# Substitutions in a minibinder against a halobacterial copper-binding protein

The target is a copper-binding protein of the plastocyanin/azurin family from Halobacteria, and the sequence used may be just one domain of it. The site is a surface of β-strands and their adjoining loops.

Target sequence: MAQETVKMEEYSFDPVRKTVSPDTAVVWKNVGSASHVVDSVQFHDVADQWQLRTQVLRSGDSAVYEFSEEGIYEYYCGLQGEDMCGVVLVGDVSLSKRLPCE

Starting minibinder, 76 residues: QRRRRVEVLGFETRRARSKGGREIVIATFTLVDEDGRRLVGQKQRDVADAAEERLAVARMRAEAAEYFARLLERLQ

Here is the predicted structure of the unmutated complex.
């Protein structure tokens, strides 16, 4: 199982767009001082519906989700709002539209 | 040098269907390491029937601490 990391900084996900292959575990690590969450969302019709709603992640905490299927999986931090958002692009897919946080 | 240890604080499962229509079981874990850092995770496996579901759940629970300990180690 491949593993890739997205950092949760003070008010951003880094990178905002993360491309991975199917069967990849994506880890969100809070490297800032503020608390965050990772909430699944569908900003665009082309993106996939999925289910992730983490509990509050304090500084140093992590969340992990295993992606098995190709798709476009959008999310945001429910504590900060849609200006803190991201997308995991699984497989040979792309999102041509802008995210709210871009 | 001592290996990191993690403790499973929470473990819940539910049945669902994958995007491709396959039957799956989803496990949600809450783990804590010896420094008090938390890992919240979800893991899923395909299941063909109730017997496979029970085996998959038992395996995921038994492996959870080691699986997530390896993930945490790579984050250091």
């Amino acid at each position: 199982m491949a593993q890739e990391t997205v950092k949760m900084e003070e008010y951003s996900f880094d990178p905002v767009r993360k491309t991975v292959s199917p069967d990849t575990a994506v880890v969100w690590k809070n490297v800032g001082s503020a608390s965050h969450v990772v909430d699944s969302v569908q900003f665009h019709d082309v993106a996939d519906q999925w289910q992730l709603r983490t509990q509050v992640l304090r500084s140093g905490d992590s969340a992990v989700y295993e992606f098995s299927e190709e798709g476009i999986y959008e999310y945001y931090c429910g504590l900060q709002g849609e200006d803190m958002c991201g997308v995991v692009l699984v497989g040979d897919v792309s999102l041509s539209k802008r995210l709210p946080c871009e | 040098q001592r290996r990191r240890r993690v403790e499973v604080l929470g473990f819940e499962t539910r049945r669902a269907r994958s995007k491709g229509g396959r039957e799956i079981v989803i496990a949600t874990f809450t783990l804590v390491d010896e420094d008090g850092r938390r890992l919240v995770g979800q893991k899923q496996r395909d299941v063909a029937d109730a017997a496979e579901e029970r085996l998959a759940v038992a395996r995921m629970r038994a492996e959870a601490a080691e699986y997530f300990a390896r993930l945490l180690e790579r984050l250091q």

The binder's third strand pairs with the target's backbone at S62 and V64. Binder K19 and R22 form salt bridges with target D48 and E69 respectively, while the binder's helix reaches target Q3, K29 and E66. All structures and changes in binding described here come from computation, not experiment. Each round alters the parent, meaning the best design so far, and every substitution is in the binder.

## Round 1: Q42F

Carrying Q42F, the binder is predicted to attach about as firmly as the parent. Both side chains lie against target Y65, and the backbone hydrogen bonding to V64 survives. The ring adds packing on target L52 and T54, and binder R14 meets target Q51, but binder K43 and L75 lose their packing on E66 and K29. These changes may cancel, and the parent stays.

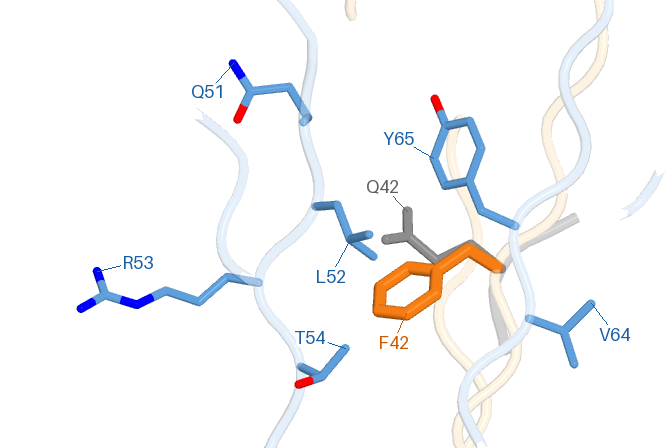
Q42F near target L52, T54 and Y65, with the old side chain gray, the new one orange and target residues blue. In every panel, a dashed line is a polar contact in that particular model; some don't hold up in repeat predictions, and the text doesn't count them.

## Round 2: R38Y and L39Y

Swapped into the parent, R38Y and L39Y severely impair predicted binding. In the parent, R38 bonds through its backbone to target D61 and S62, and L39 rests on S62, A63 and V64. The variant cannot be placed reliably. Adjacent aromatic rings may crowd the paired strands, though neither can be blamed individually.

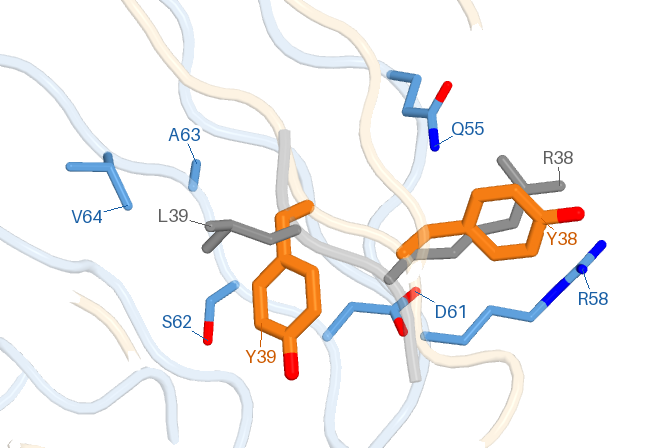
R38Y and L39Y beside target R58, D61, S62, A63 and V64.

## Round 3: L39Y and L75Q

L39Y with L75Q is a loss for predicted binding. The pair replaces the leucine on the target's S62–V64 stretch and the helix leucine against target K29. Both new side chains are more polar, which might weaken that packing, but there is no dependable structure to confirm this.

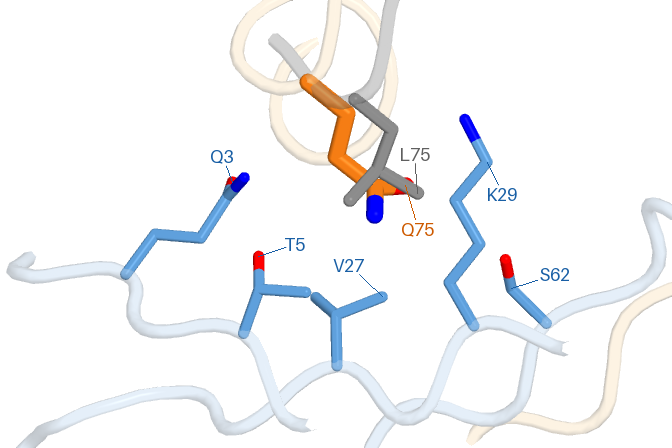
L75Q near target V27 and K29.

## Round 4: K19R and L39I

When K19R and L39I are introduced, predicted binding declines. The parent's loop residue K19 forms a salt bridge with target D48 and a hydrogen bond to the backbone of E70. Arginine keeps the charge, and isoleucine keeps the hydrophobicity of L39, yet the docking becomes uncertain. Shape may therefore matter at one or both positions.

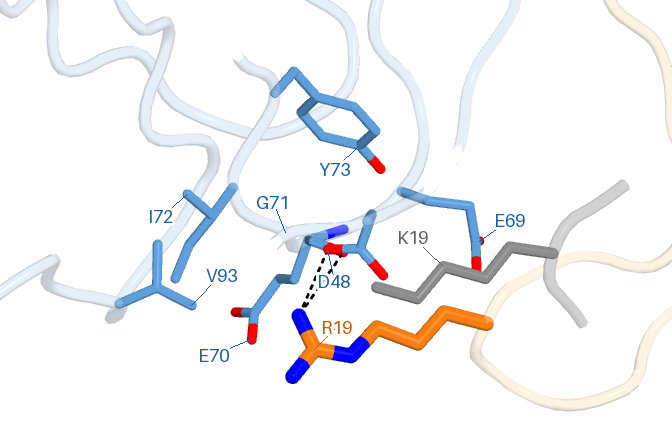
K19R near target D48, E69 and E70.

## Round 5: L71F

According to the prediction, L71F makes the binder no better or worse at holding the target. On the helix, L71 only grazes target Q3, whereas phenylalanine lies against Q3, A25, V27 and V64. The added contact brings no clear benefit, and leucine is retained.

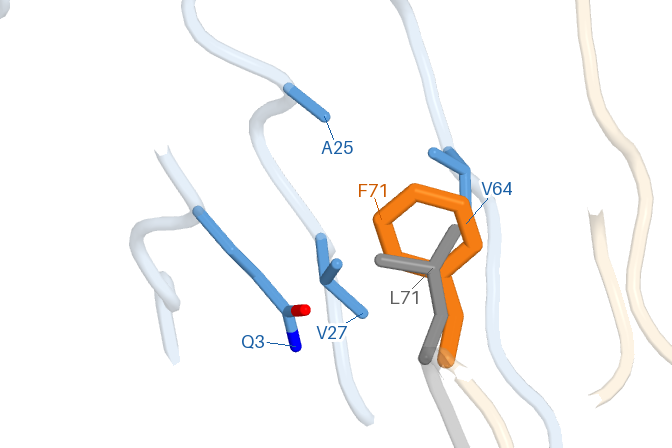
L71F with target Q3, A25, V27 and V64.

## Round 6: L39H and V40R

With L39H and V40R, the binder is expected to attach far less firmly. The parent's V40 pairs with the backbone of target S62 and V64, and its side chain touches Q55 and L57. No trustworthy pose emerges for the variant. Histidine beside a long, charged arginine plausibly disturbs the strand pairing, although their effects cannot be separated.

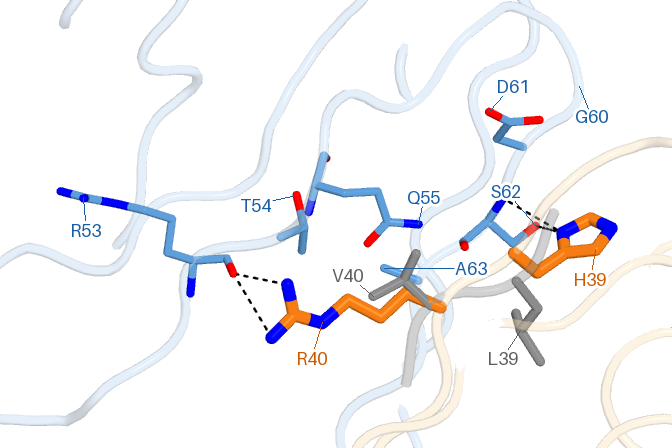
V40R and L39H near target Q55, S62 and A63.

## Round 7: R38F

Placed in the parent, R38F impairs predicted binding. Binder R38 sits near the like charge of target R58, so removing it might seem helpful. However, it also bonds to D61 and S62 through its backbone, and with phenylalanine the complex is no longer well defined. A flexible, polar side chain may suit this spot better than a ring.

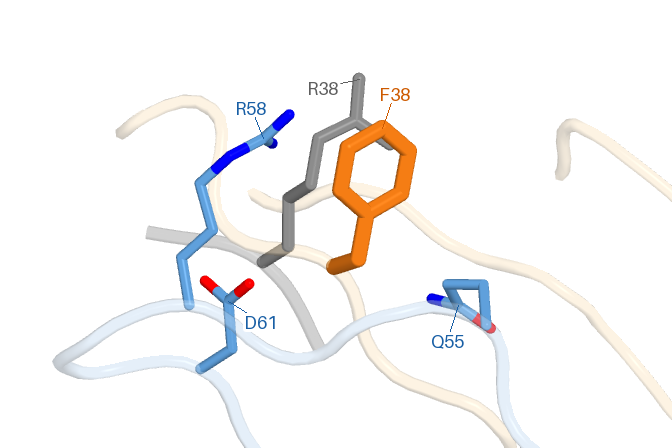
R38F beside target Q55, R58 and D61.

## Round 8: Q42R

Q42R amounts to a loss for computed binding. Glutamine rests on target Y65 and pairs with V64, while arginine leaves the binder's position unresolved. Since phenylalanine is tolerated here, the positive charge or longer reach is a likelier cause than bulk alone.

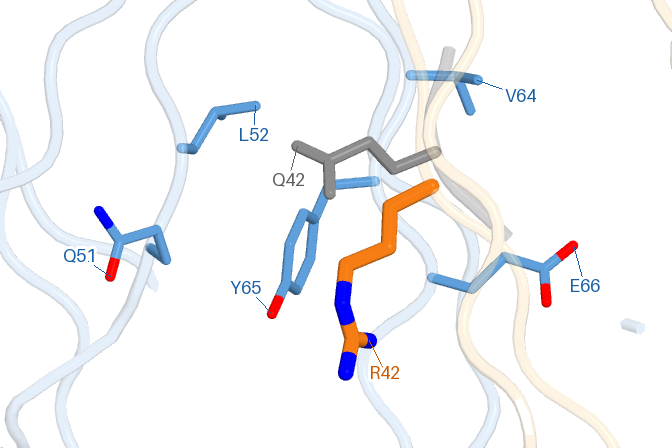
Q42R near target V64, Y65 and E66.

## Round 9: V40N

When V40N enters the parent, predicted binding holds roughly steady. Side-chain contact shifts from target Q55 and L57 to T54 and A63, and binder L75 slips off target K29. The backbone bonds to S62 and V64 persist, suggesting that they matter more than a hydrophobic side chain here. Valine stays.

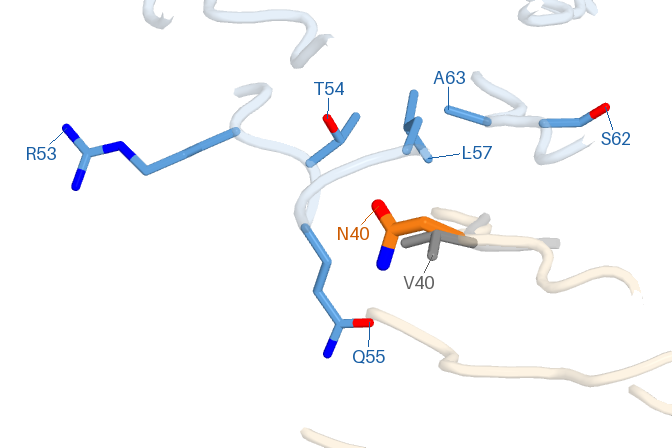
V40N among target T54, Q55, L57 and A63.

## Round 10: Q44E

By the prediction, Q44E leaves the binder's hold about the same. Glutamine, in the third strand, only brushes target Y65, E66 and S68. Glutamate gains a hydrogen bond to Y65, possibly offset by the lost packing of binder K43 on E66 and L75 on K29. It is not adopted.

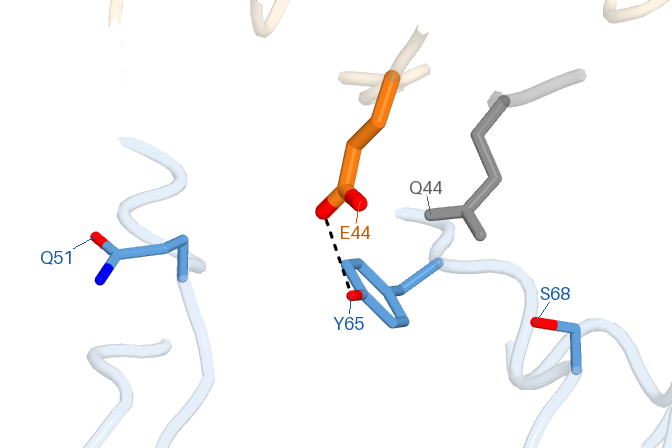
Q44E near target Y65 and S68.

## Round 11: K19R and L75I

Bearing K19R and L75I, the binder is predicted to attach less firmly. The parent uses these positions to engage target D48 and K29, and the variant's contacts cannot be read with confidence. Both pairs containing K19R fare worse, which casts suspicion on arginine without isolating its effect.

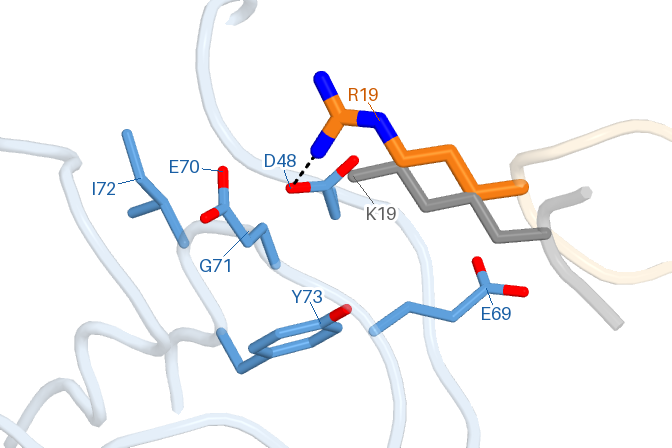
K19R with target D48, E69, E70 and Y73.

## Round 12: L71S

Swapping L71S into the parent weakens predicted binding. Leucine has little contact with target Q3 to lose, yet serine yields no convincing complex, so the contacts do not explain the decline. Serine's small size or low helix propensity could contribute.

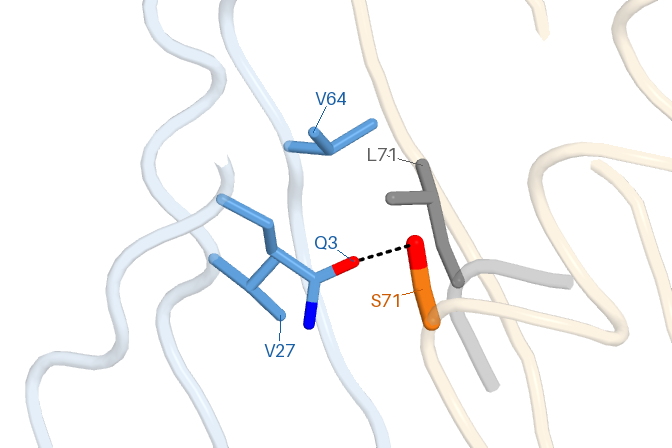
L71S near target Q3, V27 and V64.

## Round 13: L71T

L71T is a gain for predicted binding, and the variant becomes the parent. Where leucine skims target Q3, threonine packs on K29. Its methyl group may supply packing that serine lacks, while its compact shape may allow a closer fit than leucine or phenylalanine.

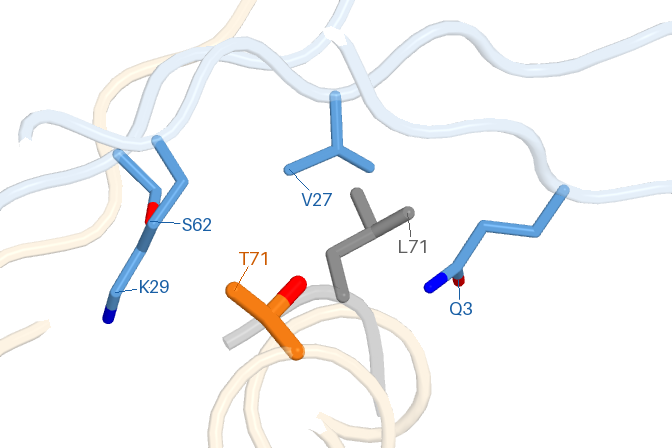
L71T near target Q3, V27 and K29, with the old binder laid onto the new pose.

## Round 14: K43A

When K43A is added, predicted binding improves greatly, and it is carried forward. Alanine gives up lysine's salt bridge to target E66 but still packs on that residue. Binder T71 gains a hydrogen bond to target Q3, while binder R38, V40 and Q42 lose contacts with target D61, L57 and Q51 respectively. These exchanges do not readily explain so large a gain. A short side chain may let strand and helix settle more favorably around E66.

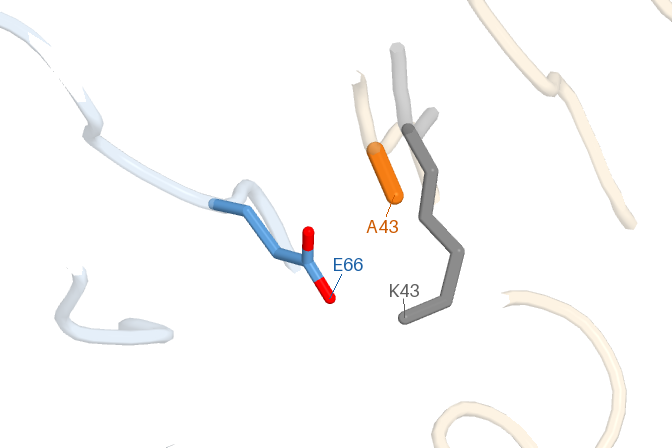
K43A beside target E66.

## Round 15: Q44N

According to the prediction, Q44N neither strengthens nor weakens the hold appreciably. In the current parent, Q44 forms a hydrogen bond with target S68. The shorter asparagine keeps it and also reaches the backbone of E66. As with glutamate earlier, an extra hydrogen bond is not enough to displace the parent.

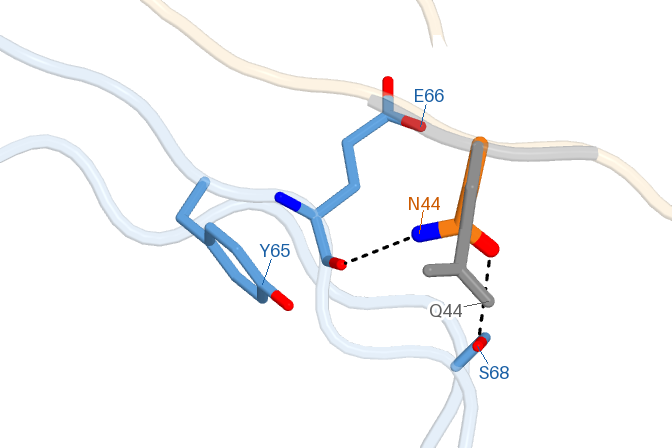
Q44N with target Y65, E66 and S68.

## Round 16: L39M and Q44S

Carrying L39M and Q44S, the binder is expected to attach more firmly, and both pass into the parent. Methionine keeps leucine's contact with target S62 and V64 and trades A63 for V27. Its flexible, unbranched chain may fit where tyrosine, histidine and isoleucine would not. Serine lacks glutamine's bond to S68, but its backbone bonds to E66, apparently extending the strand pairing. Either substitution, or both, could account for the gain.

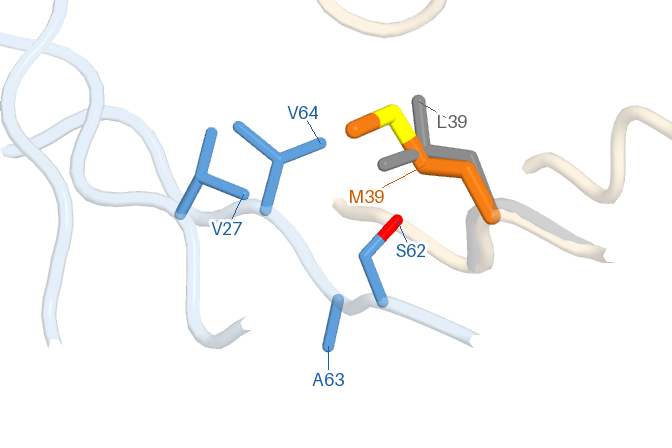
L39M against target V27, S62 and V64.

## Round 17: D46V and E63L

Introduced together, D46V and E63L sharply impair predicted binding. Position 46 has no lasting target contact with either side chain. On the helix, E63 bonds to the backbone of target M1 despite the nearby like charge of E66, whereas leucine scarcely reaches either. Binder S44 also loses its bond to E66, and Y67 its packing on Q3. Losing the M1 anchor may loosen this region, but an indirect effect of D46V cannot be excluded.

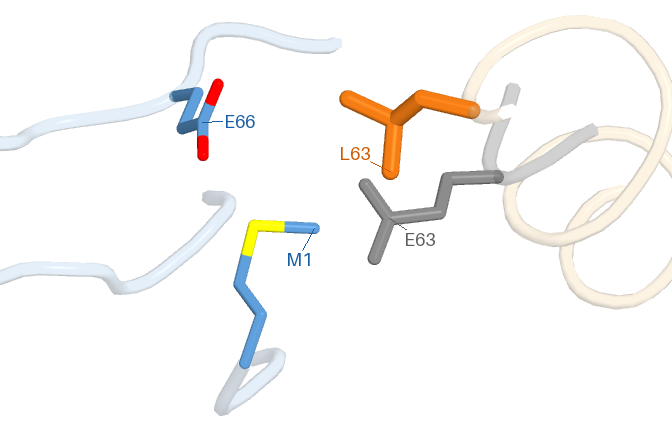
E63L near target M1 and E66.

## Round 18: A48S and L75D

A48S with L75D makes little difference to predicted binding, so the parent stands. Binder position 48, in a loop, makes no persistent contact before or after. Aspartate replaces leucine's packing on target K29 with a salt bridge, suggesting that this lysine can be engaged through either its hydrocarbon stem or its charge.

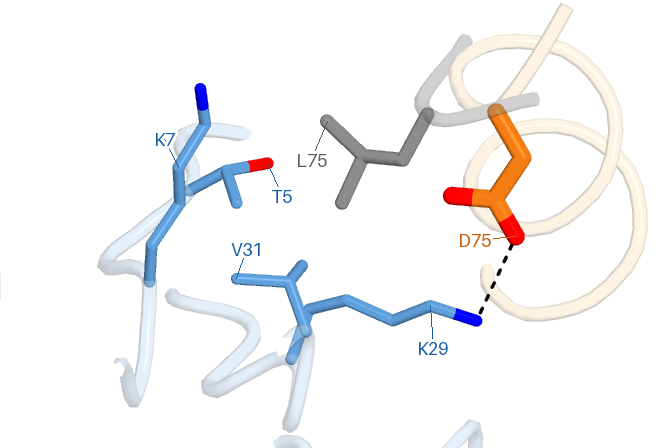
L75D near target T5, K7, K29 and V31.

## The resulting design

The best design carries L39M, K43A, Q44S and L71T. It is predicted to bind far better than the starting design, and its interface is modelled with confidence.

Final sequence: QRRRRVEVLGFETRRARSKGGREIVIATFTLVDEDGRRMVGQASRDVADAAEERLAVARMRAEAAEYFARTLERLQ

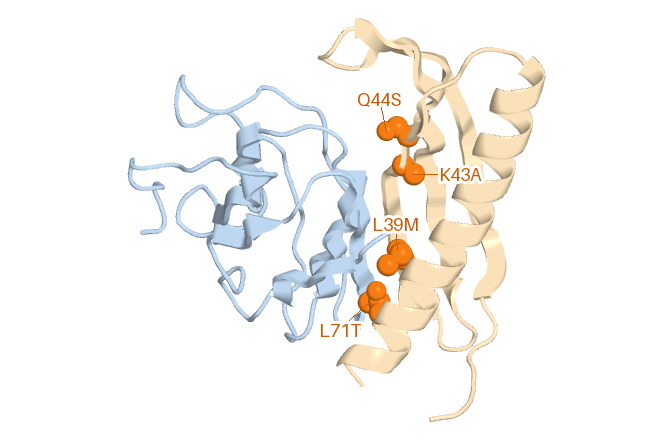
The whole final complex, with the target pale blue, the binder pale orange and side chains that differ from the start as orange spheres.

## What the target asks of a binder

The predictions favor a strand that pairs through binder positions 38, 40, 42 and 44 with the backbone of target S62, V64 and E66. Along it, they prefer arginine to phenylalanine at 38, tolerate valine or asparagine at 40, and accept glutamine or phenylalanine at 42. Flexible, hydrophobic methionine at 39 and small serine at 44 are favored as a pair. Alanine at 43 gives the clearest single gain, and target E66 still has a salt-bridge partner in binder R45.

On the helix, the modelled interface favors threonine at 71, bonding to target Q3 and packing on V27 and K29. It also retains E63 against target M1, Y67 across M1, Q3, A25, V64 and E66, and L75 on K29. Positively charged K19 and R22 meet the acidic target residues D48 and E69.

The predictions argue against phenylalanine at 38, arginine at 42 and serine at 71. Rings or isoleucine at 39, arginine at 19 or 40, glutamine or isoleucine at 75, and D46V with E63L are also suspect, though only from combined substitutions. Throughout, an added contact or a removed like charge does not by itself ensure better predicted binding.